A histidine sits beside a phenylalanine in a loop of an exosome protein from a Nitrososphaerales archaeon. Its ring can both donate and accept hydrogen bonds, and it also offers a flat surface to nonpolar side chains. That loop, the neighbouring strands and a nearby helix formed part of the site for a 74-residue minibinder. All structures and outcomes described here were computed, not measured.

Target sequence: MNFSSIEITWLVHATENGDRIVKNLVELFLLSKDSIESYDLKGHFGNPILFHRARLTGDEADKFVYSLFSSLSDTNKKVLNLELSKYLDEHGALYIRIDKQSLCEGKVGMSEVDTIRIRLKPRSGLKPHKKLEYYRRLLS

Starting binder: SKEEIREIKKEFKDKVREFAKKYKLSLAEAIKLAFANVESEEELEKLLKKYGYPIDDFIVEVALDLGIDVRELQ

The two are predicted to dock like this:
């Protein structure tokens, strides 16, 4: 596959139901619960926050990518395609941000705030135009 | 708007890099210094509240974008 790894991160605040987020990541995106690492952190004001990270490679990454792009609406794919450069970092990794509260309700939508942050890292050795061709195929 | 949110993140990341270089700090230390500036902290908190952006989500996302292990901020 064209991705070396997929990194998924999200925060859970003390007032949130983190189990609903995990449930829907498993059901909608086929994320393995065993891939999730969790860390108890203190926030800016000393408040408790729970940081979650999953890093997928190989077959798990392929299944997640397929499920993710199958779940995106045509409108979301068009926005990503039209504004693609705004969703890439300087290394050509693709960032997709899924609205966390919508996901709690079993719905998939994109947002810029309060998100499941998904970083899709392309395999090494791909030239920039080849990365773009691949992303556009996934979004078609 | 999402353009304004992206600009806020970019400006803050640039400030962190500038502080790290100027004061010879790690990026994690520079994040802490950038938030210790009272005037810019109050302005940033006001902007983040306007967009419903919790400060911890912003700090963590900036750290992740800069390649920092978020546990370094503890």
């Amino acid at each position: 596959m064209n991705f070396s790894s997929i990194e998924i991160t999200w925060l859970v605040h003390a007032t949130e139901n983190g189990d609903r987020i995990v449930k829907n990541l498993v059901e909608l995106f086929l994320l393995s619960k065993d891939s999730i690492e969790s860390y108890d952190l203190k926030g800016h004001f000393g408040n408790p926050i729970l940081f979650h990270r999953a890093r997928l490679t190989g077959d798990e990454a392929d299944k997640f990518v397929y499920s993710l792009f199958s779940s995106l609406s045509d409108t979301n794919k068009k926005v990503l395609n039209l504004e693609l450069s705004k969703y890439l970092d300087e290394h050509g990794a693709l960032y997709i941000r899924i609205d966390k509260q919508s996901l709690c309700e079993g719905k998939v939508g994109m947002s810029e705030v309060d998100t499941i942050r998904i970083r899709l890292k392309p395999r090494s050795g791909l030239k920039p135009h080849k990365k773009l061709e691949y992303y556009r195929r996934l979004l078609s | 708007s999402k353009e304004e949110i992206r600009e806020i993140k970019k400006e803050f990341k640039d400030k962190v890099r500038e502080f790290a270089k100027k004061y010879k700090l790690s990026l994690a230390e520079a994040i802490k210094l950038a938030f210790a500036n009272v005037e810019s902290e109050e302005e940033l908190e006001k902007l983040l509240k306007k967009y419903g952006y919790p400060i911890d989500d912003f700090i963590v996302e900036v750290a992740l974008d800069l390649g920092i292990d978020v546990r370094e901020l503890q």

The histidine is the target's His44. In the starting model, the binder's fourth helix ran from this loop across the target's strands, while its first helix reached the target's Glu83, Lys86 and Glu112. Each mutant of the binder was compared with the reference, the best design up to that point.

## Mutant 1

E3I+I55A+D56P was predicted to diminish binding sharply. In the binder's fourth helix, Ile55 had rested against the target's His44 and Phe45, while Asp56 hydrogen-bonded to the His44 backbone and Asn47. Alanine made no lasting contact, and proline offered only nonpolar ones. E3I also removed a salt bridge to the target's Lys86, so the blame could not be assigned.

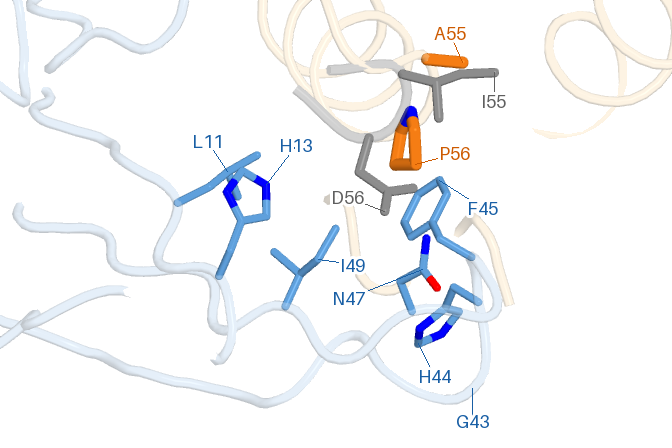
D56P and I55A near the target's His44, Phe45 and Asn47, with old side chains gray, new ones orange and target residues blue. These views use one predicted model apiece and draw its polar contacts as dashes; the description keeps to bonds found in a majority of the models.

## Mutant 2

E3T+F35G+P54S was a much poorer predicted binder. Threonine, short and uncharged, lost the bridge to the target's Lys86. Glycine left nothing where the second helix's Phe35 had leaned on the target's His44, and may also have loosened that helix. Position 54 made little contact either way.

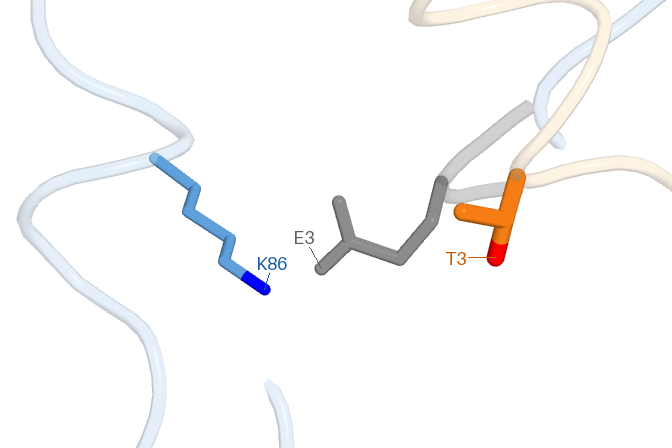
E3T beside the target's Lys86.

## Mutant 3

E45L+P54K+D57N was predicted to boost binding and became the reference. The binder's Asp57 had sat close to the target's Asp114, a pairing of like charges. Neutral asparagine hydrogen-bonded to that aspartate while keeping the bond to the target's His13. Leu45, in the third helix, settled against the target's Phe45, and the loop residue Lys54 against His13, where their predecessors had made only glancing contact. Any of these could have helped.

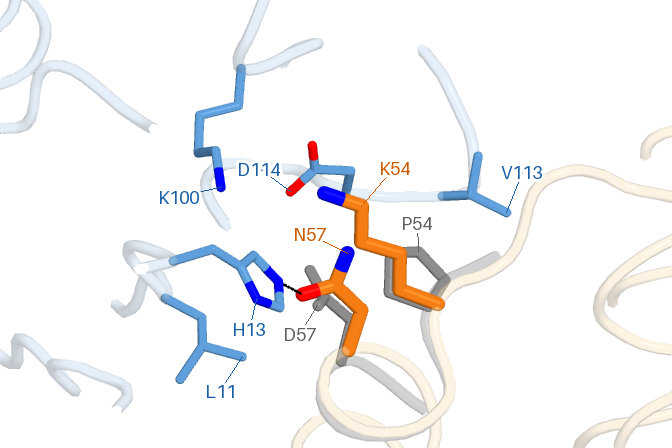
D57N and P54K with the target's His13, Val113 and Asp114.

## Mutant 4

With L64Q+Q74H, predicted binding diminished greatly. The fourth helix's Leu64 had nestled among the target's Thr9, Phe51 and Arg117. Glutamine hydrogen-bonded to the threonine but lost the aromatic ring. Because His74, at the binder's tip, retained the contacts of Gln74, the lost hydrophobic packing seemed the likelier cause.

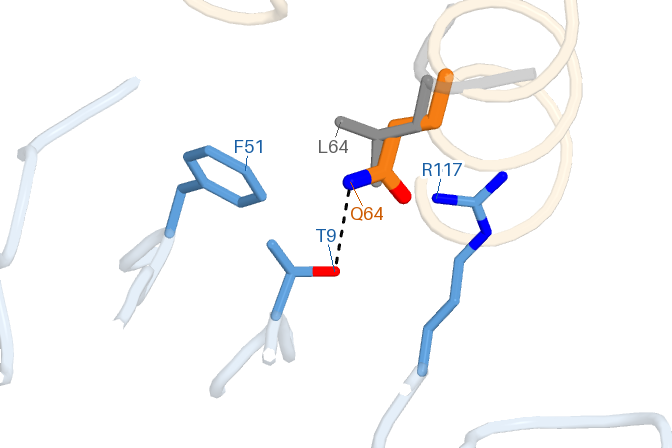
L64Q among the target's Thr9, Phe51 and Arg117.

## Mutant 5

E41V+G52Y+N57T made a far poorer predicted binder. Valine could not reproduce the hydrogen bond from the third helix's Glu41 to the target's His44. Threonine, though polar, only grazed the target's His13 and Asp114, to which Asn57 had bonded. The bulky Tyr52 gained no real contact in return.

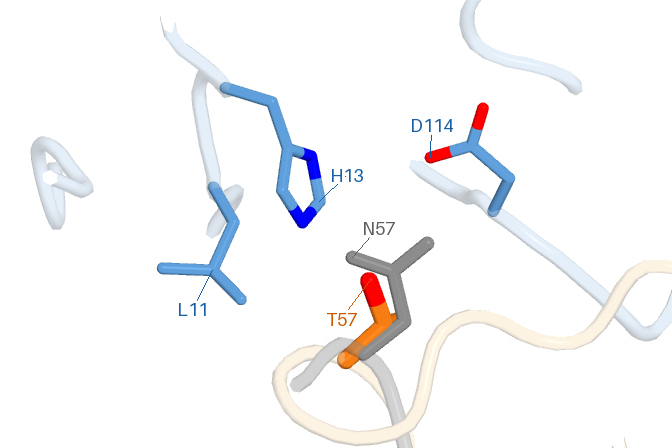
N57T near the target's Leu11, His13 and Asp114.

## Mutant 6

K2R+F35E+L64A was predicted to diminish binding heavily. The binder's Arg2 traded a salt bridge with the target's Glu83 for one with Glu112, and Glu35 added a hydrogen bond to the target's His44. Alanine, however, was too short to fill the space Leu64 had occupied against the target's Thr9 and Phe51, which may have outweighed the new bond.

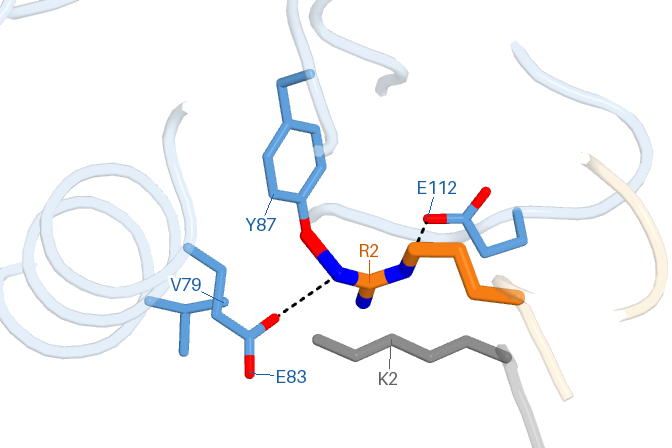
K2R with the target's Glu83, Tyr87 and Glu112.

## Mutant 7

G52A+D56E+R71K also proved a much poorer predicted binder. Glu56 kept the aspartate's charge and its bond to the target's His44 backbone, but not the bond to Asn47. The binder's Glu41 and Ile55 lost contacts with the same loop, suggesting that the longer side chain disturbed the fit. Ala52 stayed peripheral, and Lys71 still touched the target's Tyr39.

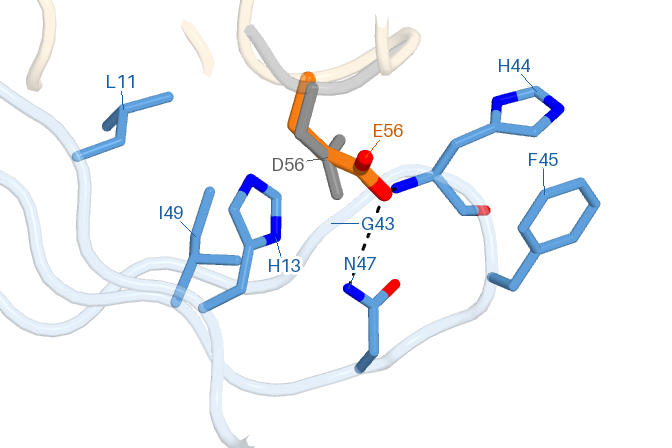
D56E beside the target's Gly43, His44 and Asn47.

## Mutant 8

E41L+N57P was predicted to diminish binding drastically, and the binder could not be placed reliably. Neither new side chain can form hydrogen bonds like those Glu41 and Asn57 had made to the target's His44, His13 and Asp114. With no trustworthy structure, that explanation remained an inference.

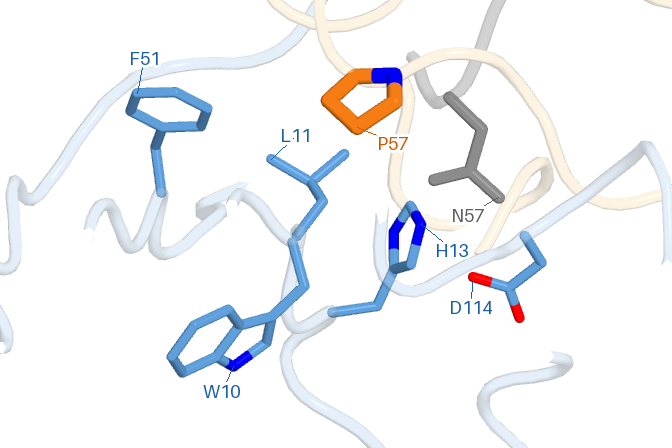
N57P laid onto the earlier design's pose, near the target's His13 and Asp114.

## Mutant 9

For E41I+I55A+Q74N, predicted binding diminished steeply. Ile41 merely brushed the target's His44, and Ala55 again gave up the contacts with His44 and Phe45. Asn74 kept the bond to the target's Lys42 backbone and added one to that of Asp40, so the weakened hold on the histidine loop was the more plausible culprit.

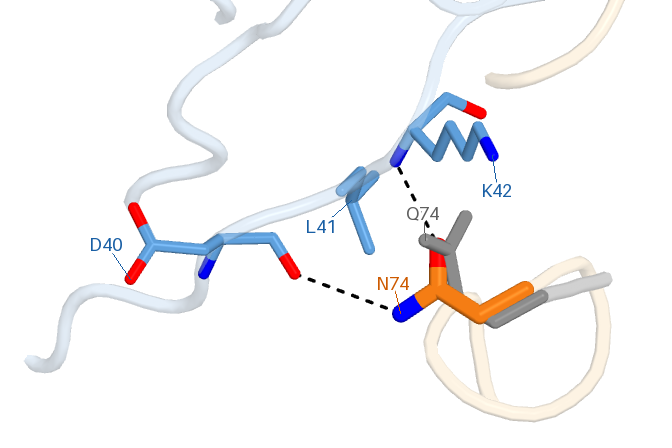
Q74N alongside the target's Asp40, Leu41 and Lys42.

## Mutant 10

F35A+Y53R was a far poorer predicted binder. The binder's loop residue 53 left the target's Val113 and, as arginine, made hydrogen bonds to His13 and Thr15. Meanwhile Ala35 scarcely reached the target's His44, and the binder's Glu41 and Ile55 lost touch with it too. The new bonds apparently did not compensate.

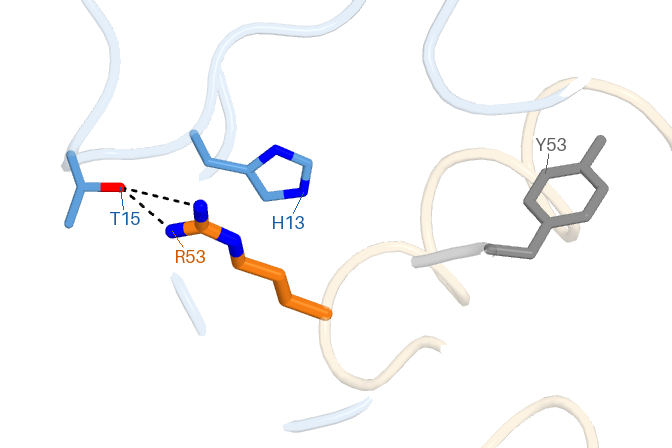
Y53R near the target's His13 and Thr15, with the old binder laid onto the new pose.

## Mutant 11

F35L+V70P was predicted to boost binding, and both mutations were carried forward in the new reference. Leucine preserved the contact with the target's His44, so an aromatic ring was not required there. Pro70 stayed against the target's Phe51 but lost valine's contact with Leu41. The contacts did not explain the gain, though proline may have stiffened the binder's terminal loop.

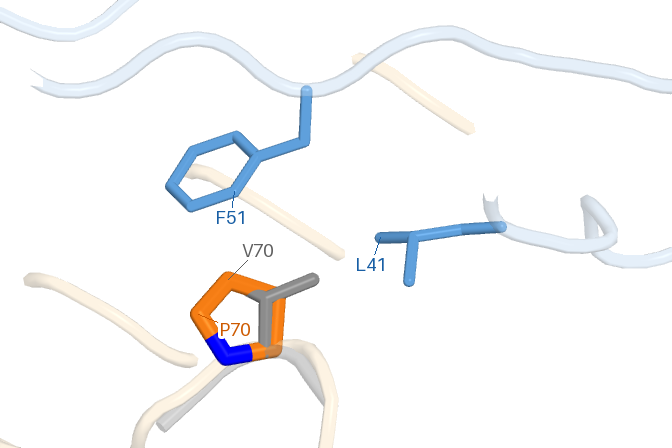
V70P next to the target's Leu41 and Phe51.

## Mutant 12

K9L+D56V was predicted to diminish binding severely, leaving no dependable model of the complex. Replacing the first helix's Lys9 removed a positive charge near the target's Arg97, which in principle should help. Valine, though, has no polar group to replace Asp56's bonds to the target's His44 backbone and Asn47.

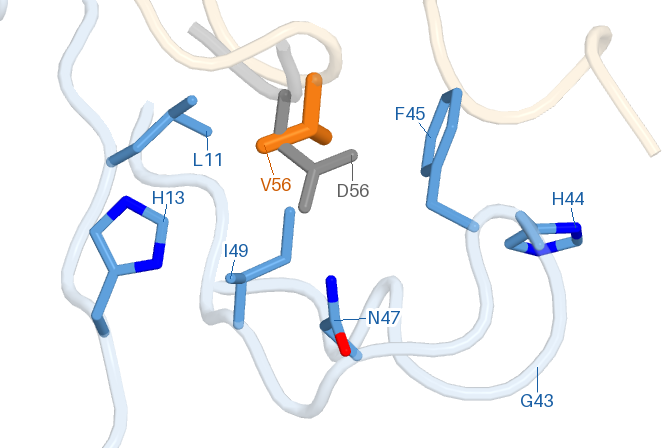
D56V with the target's Gly43, His44, Asn47 and Ile49.

## Mutant 13

N57F+I59L was a poorer predicted binder, though by less than the earlier losses. Phe57 gave up the hydrogen bonds to the target's His13 and Asp114 but lay against Val113 and Asp114, perhaps a partial compensation. Leu59, branched differently from isoleucine, drew back from the target's His44.

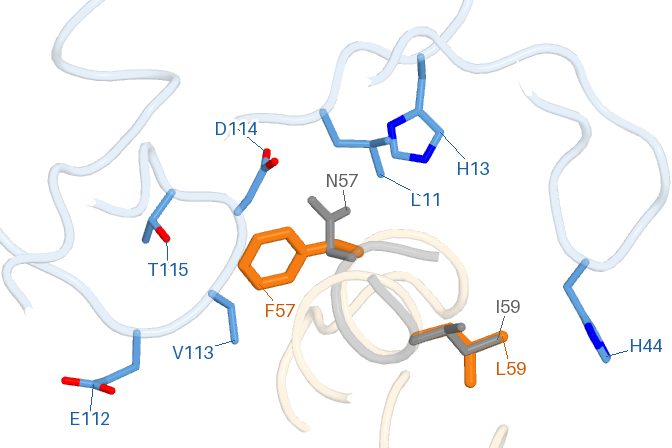
N57F and I59L with the target's His13, His44, Val113 and Asp114.

## Mutant 14

I5E+K9I+L64E greatly diminished predicted binding. The first helix's Ile5 had covered the target's Glu112 and Val113, whereas glutamate hardly met them, and Ile9 made no stable contact. Glu64 kept leucine's neighbours and hydrogen-bonded to the target's Thr9, but placing a charge against Phe51 probably carried a cost in shedding water.

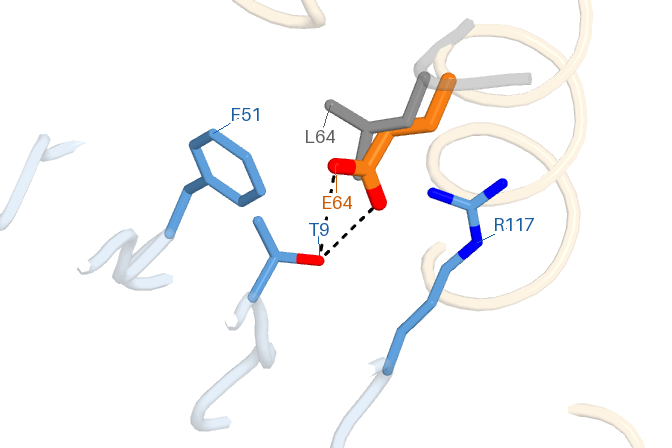
L64E among the target's Thr9, Phe51 and Arg117.

## Mutant 15

I5R+D56N yielded a much poorer predicted binder. Asn56, close to aspartate in shape but neutral, held the target's His44 backbone and lost Asn47. Arg5 lost contact with the target's Val113, and the binder's neighbouring Arg6 let go of the target's Tyr87 and Glu112. Either end of the interface could have been responsible.

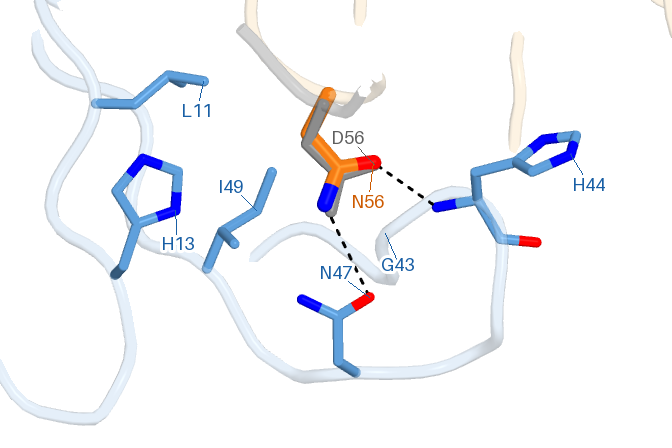
D56N beside the target's His44, Asn47 and Ile49.

## Mutant 16

K9I+L35Q+D56E was predicted to diminish binding by a wide margin. This time Glu56 kept the bonds to both the target's His44 and Asn47, so those alone were not enough. The binder's Leu45 and Ile55 came away from the target's Phe45, polar Gln35 only skimmed His44, and Ile9 again found no partner. The snug fit around the loop seemed to matter too.

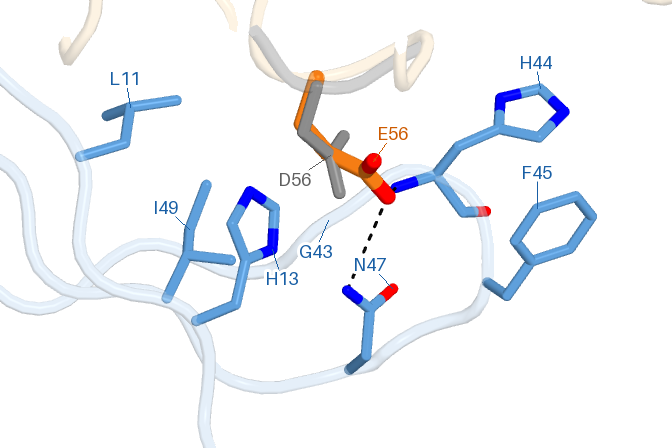
D56E with the target's His44, Phe45 and Asn47.

## Mutant 17

K2I+E61R was a far poorer predicted binder. Ile2 forfeited the salt bridge to the target's Glu83, and reversing the charge at 61, in the fourth helix, broke the bridge to the target's Arg97. Arg61 found hydrogen bonds with the target's Thr9 and Thr115 but sat close to Arg117, where repulsion probably worked against it.

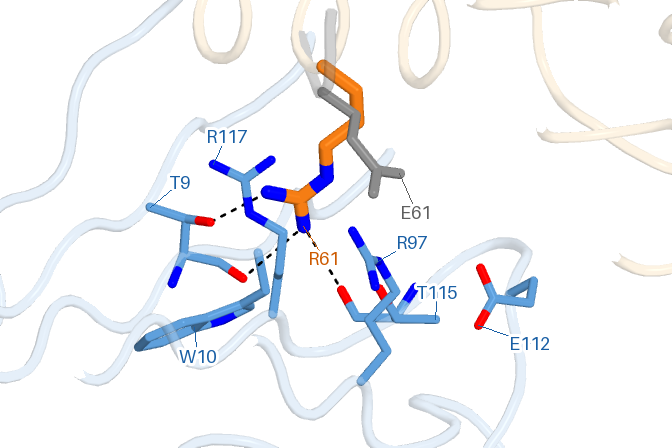
E61R near the target's Thr9, Arg97, Thr115 and Arg117.

## Mutant 18

L45E+L47E+K54S was predicted to diminish binding, plainly but not drastically. The binder's Glu45 still touched the target's Phe45, though a charged side chain is a less natural partner for that ring. Ser54 largely lost the target's His13, and Asn57's bond to it disappeared too. The binder's position 47 had no lasting target contact, so any effect there was probably indirect.

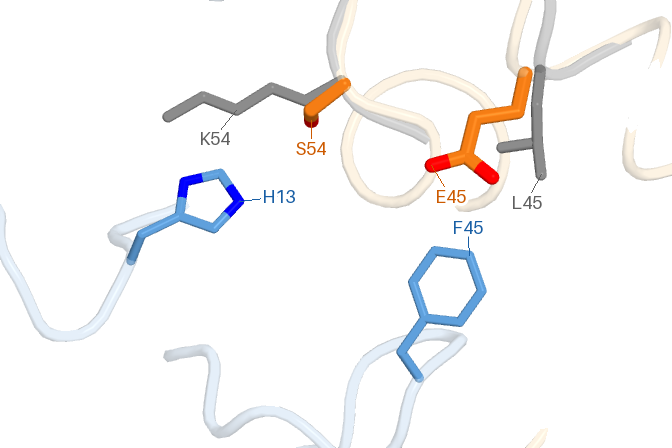
L45E and K54S with the target's Phe45 and His13.

## Mutant 19

With L64A+Q74R, predicted binding diminished sharply, and no reliable placement emerged. The binder's Leu64 had lain on the target's Thr9, Phe51 and Arg117, and Gln74 on Leu41 and Lys42. Alanine presumably left a gap again, although a contribution from arginine could not be excluded.

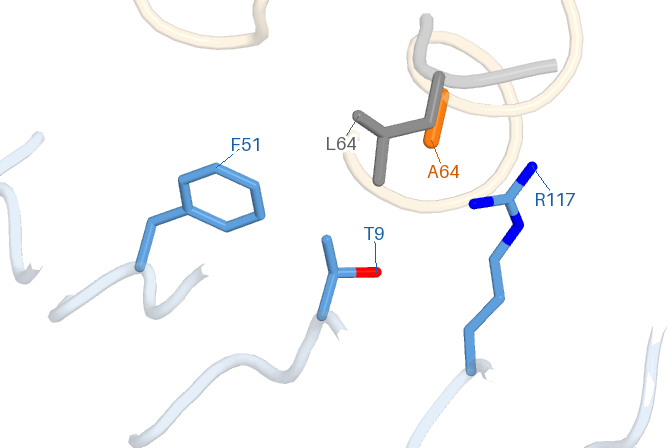
L64A with the target's Thr9, Phe51 and Arg117.

## The resulting design

The best design was mutant 11, which combined E45L+P54K+D57N with F35L+V70P. It was a far better predicted binder than the starting design, with a confidently modelled interface.

Final binder: SKEEIREIKKEFKDKVREFAKKYKLSLAEAIKLALANVESEEELLKLLKKYGYKIDNFIVEVALDLGIDPRELQ

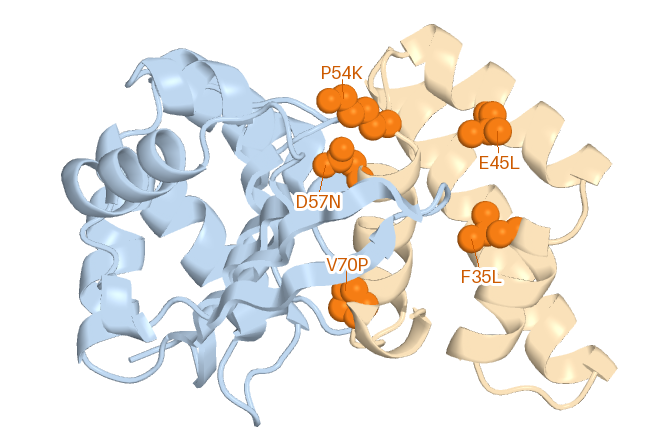
The final complex, with the target pale blue, the binder pale orange and side chains that differ from the start as orange spheres.

## What this target wants

Mutations always came in groups, so these preferences are inferred from patterns. At the target's His44 and Phe45, the predictions favored a close-fitting collar of nonpolar binder residues, Leu35, Leu45, Ile55 and Ile59, with Glu41 bonding to the histidine. They also favored aspartate at binder position 56, bonded to the target's His44 backbone and Asn47. Every mutant that replaced it fared far worse, even with glutamate or asparagine.

Along the strands, the predictions favored leucine at binder position 64 against the target's Phe51, and neutral, hydrogen-bonding asparagine at 57 between the target's His13 and Asp114. The best design also kept complementary charges, with its Glu61 and Asp65 facing the target's Arg97 and Arg117, and its Lys2, Glu3 and Arg6 facing the target's Glu83, Lys86 and Glu112. Its Ile5 covered the target's Val113.

The predictions argued against shrinking the side chains around the target's His44, making binder position 41 nonpolar, making 64 small or polar, and putting a positive charge at 61. New hydrogen bonds repeatedly failed to rescue mutants that had given up close nonpolar packing.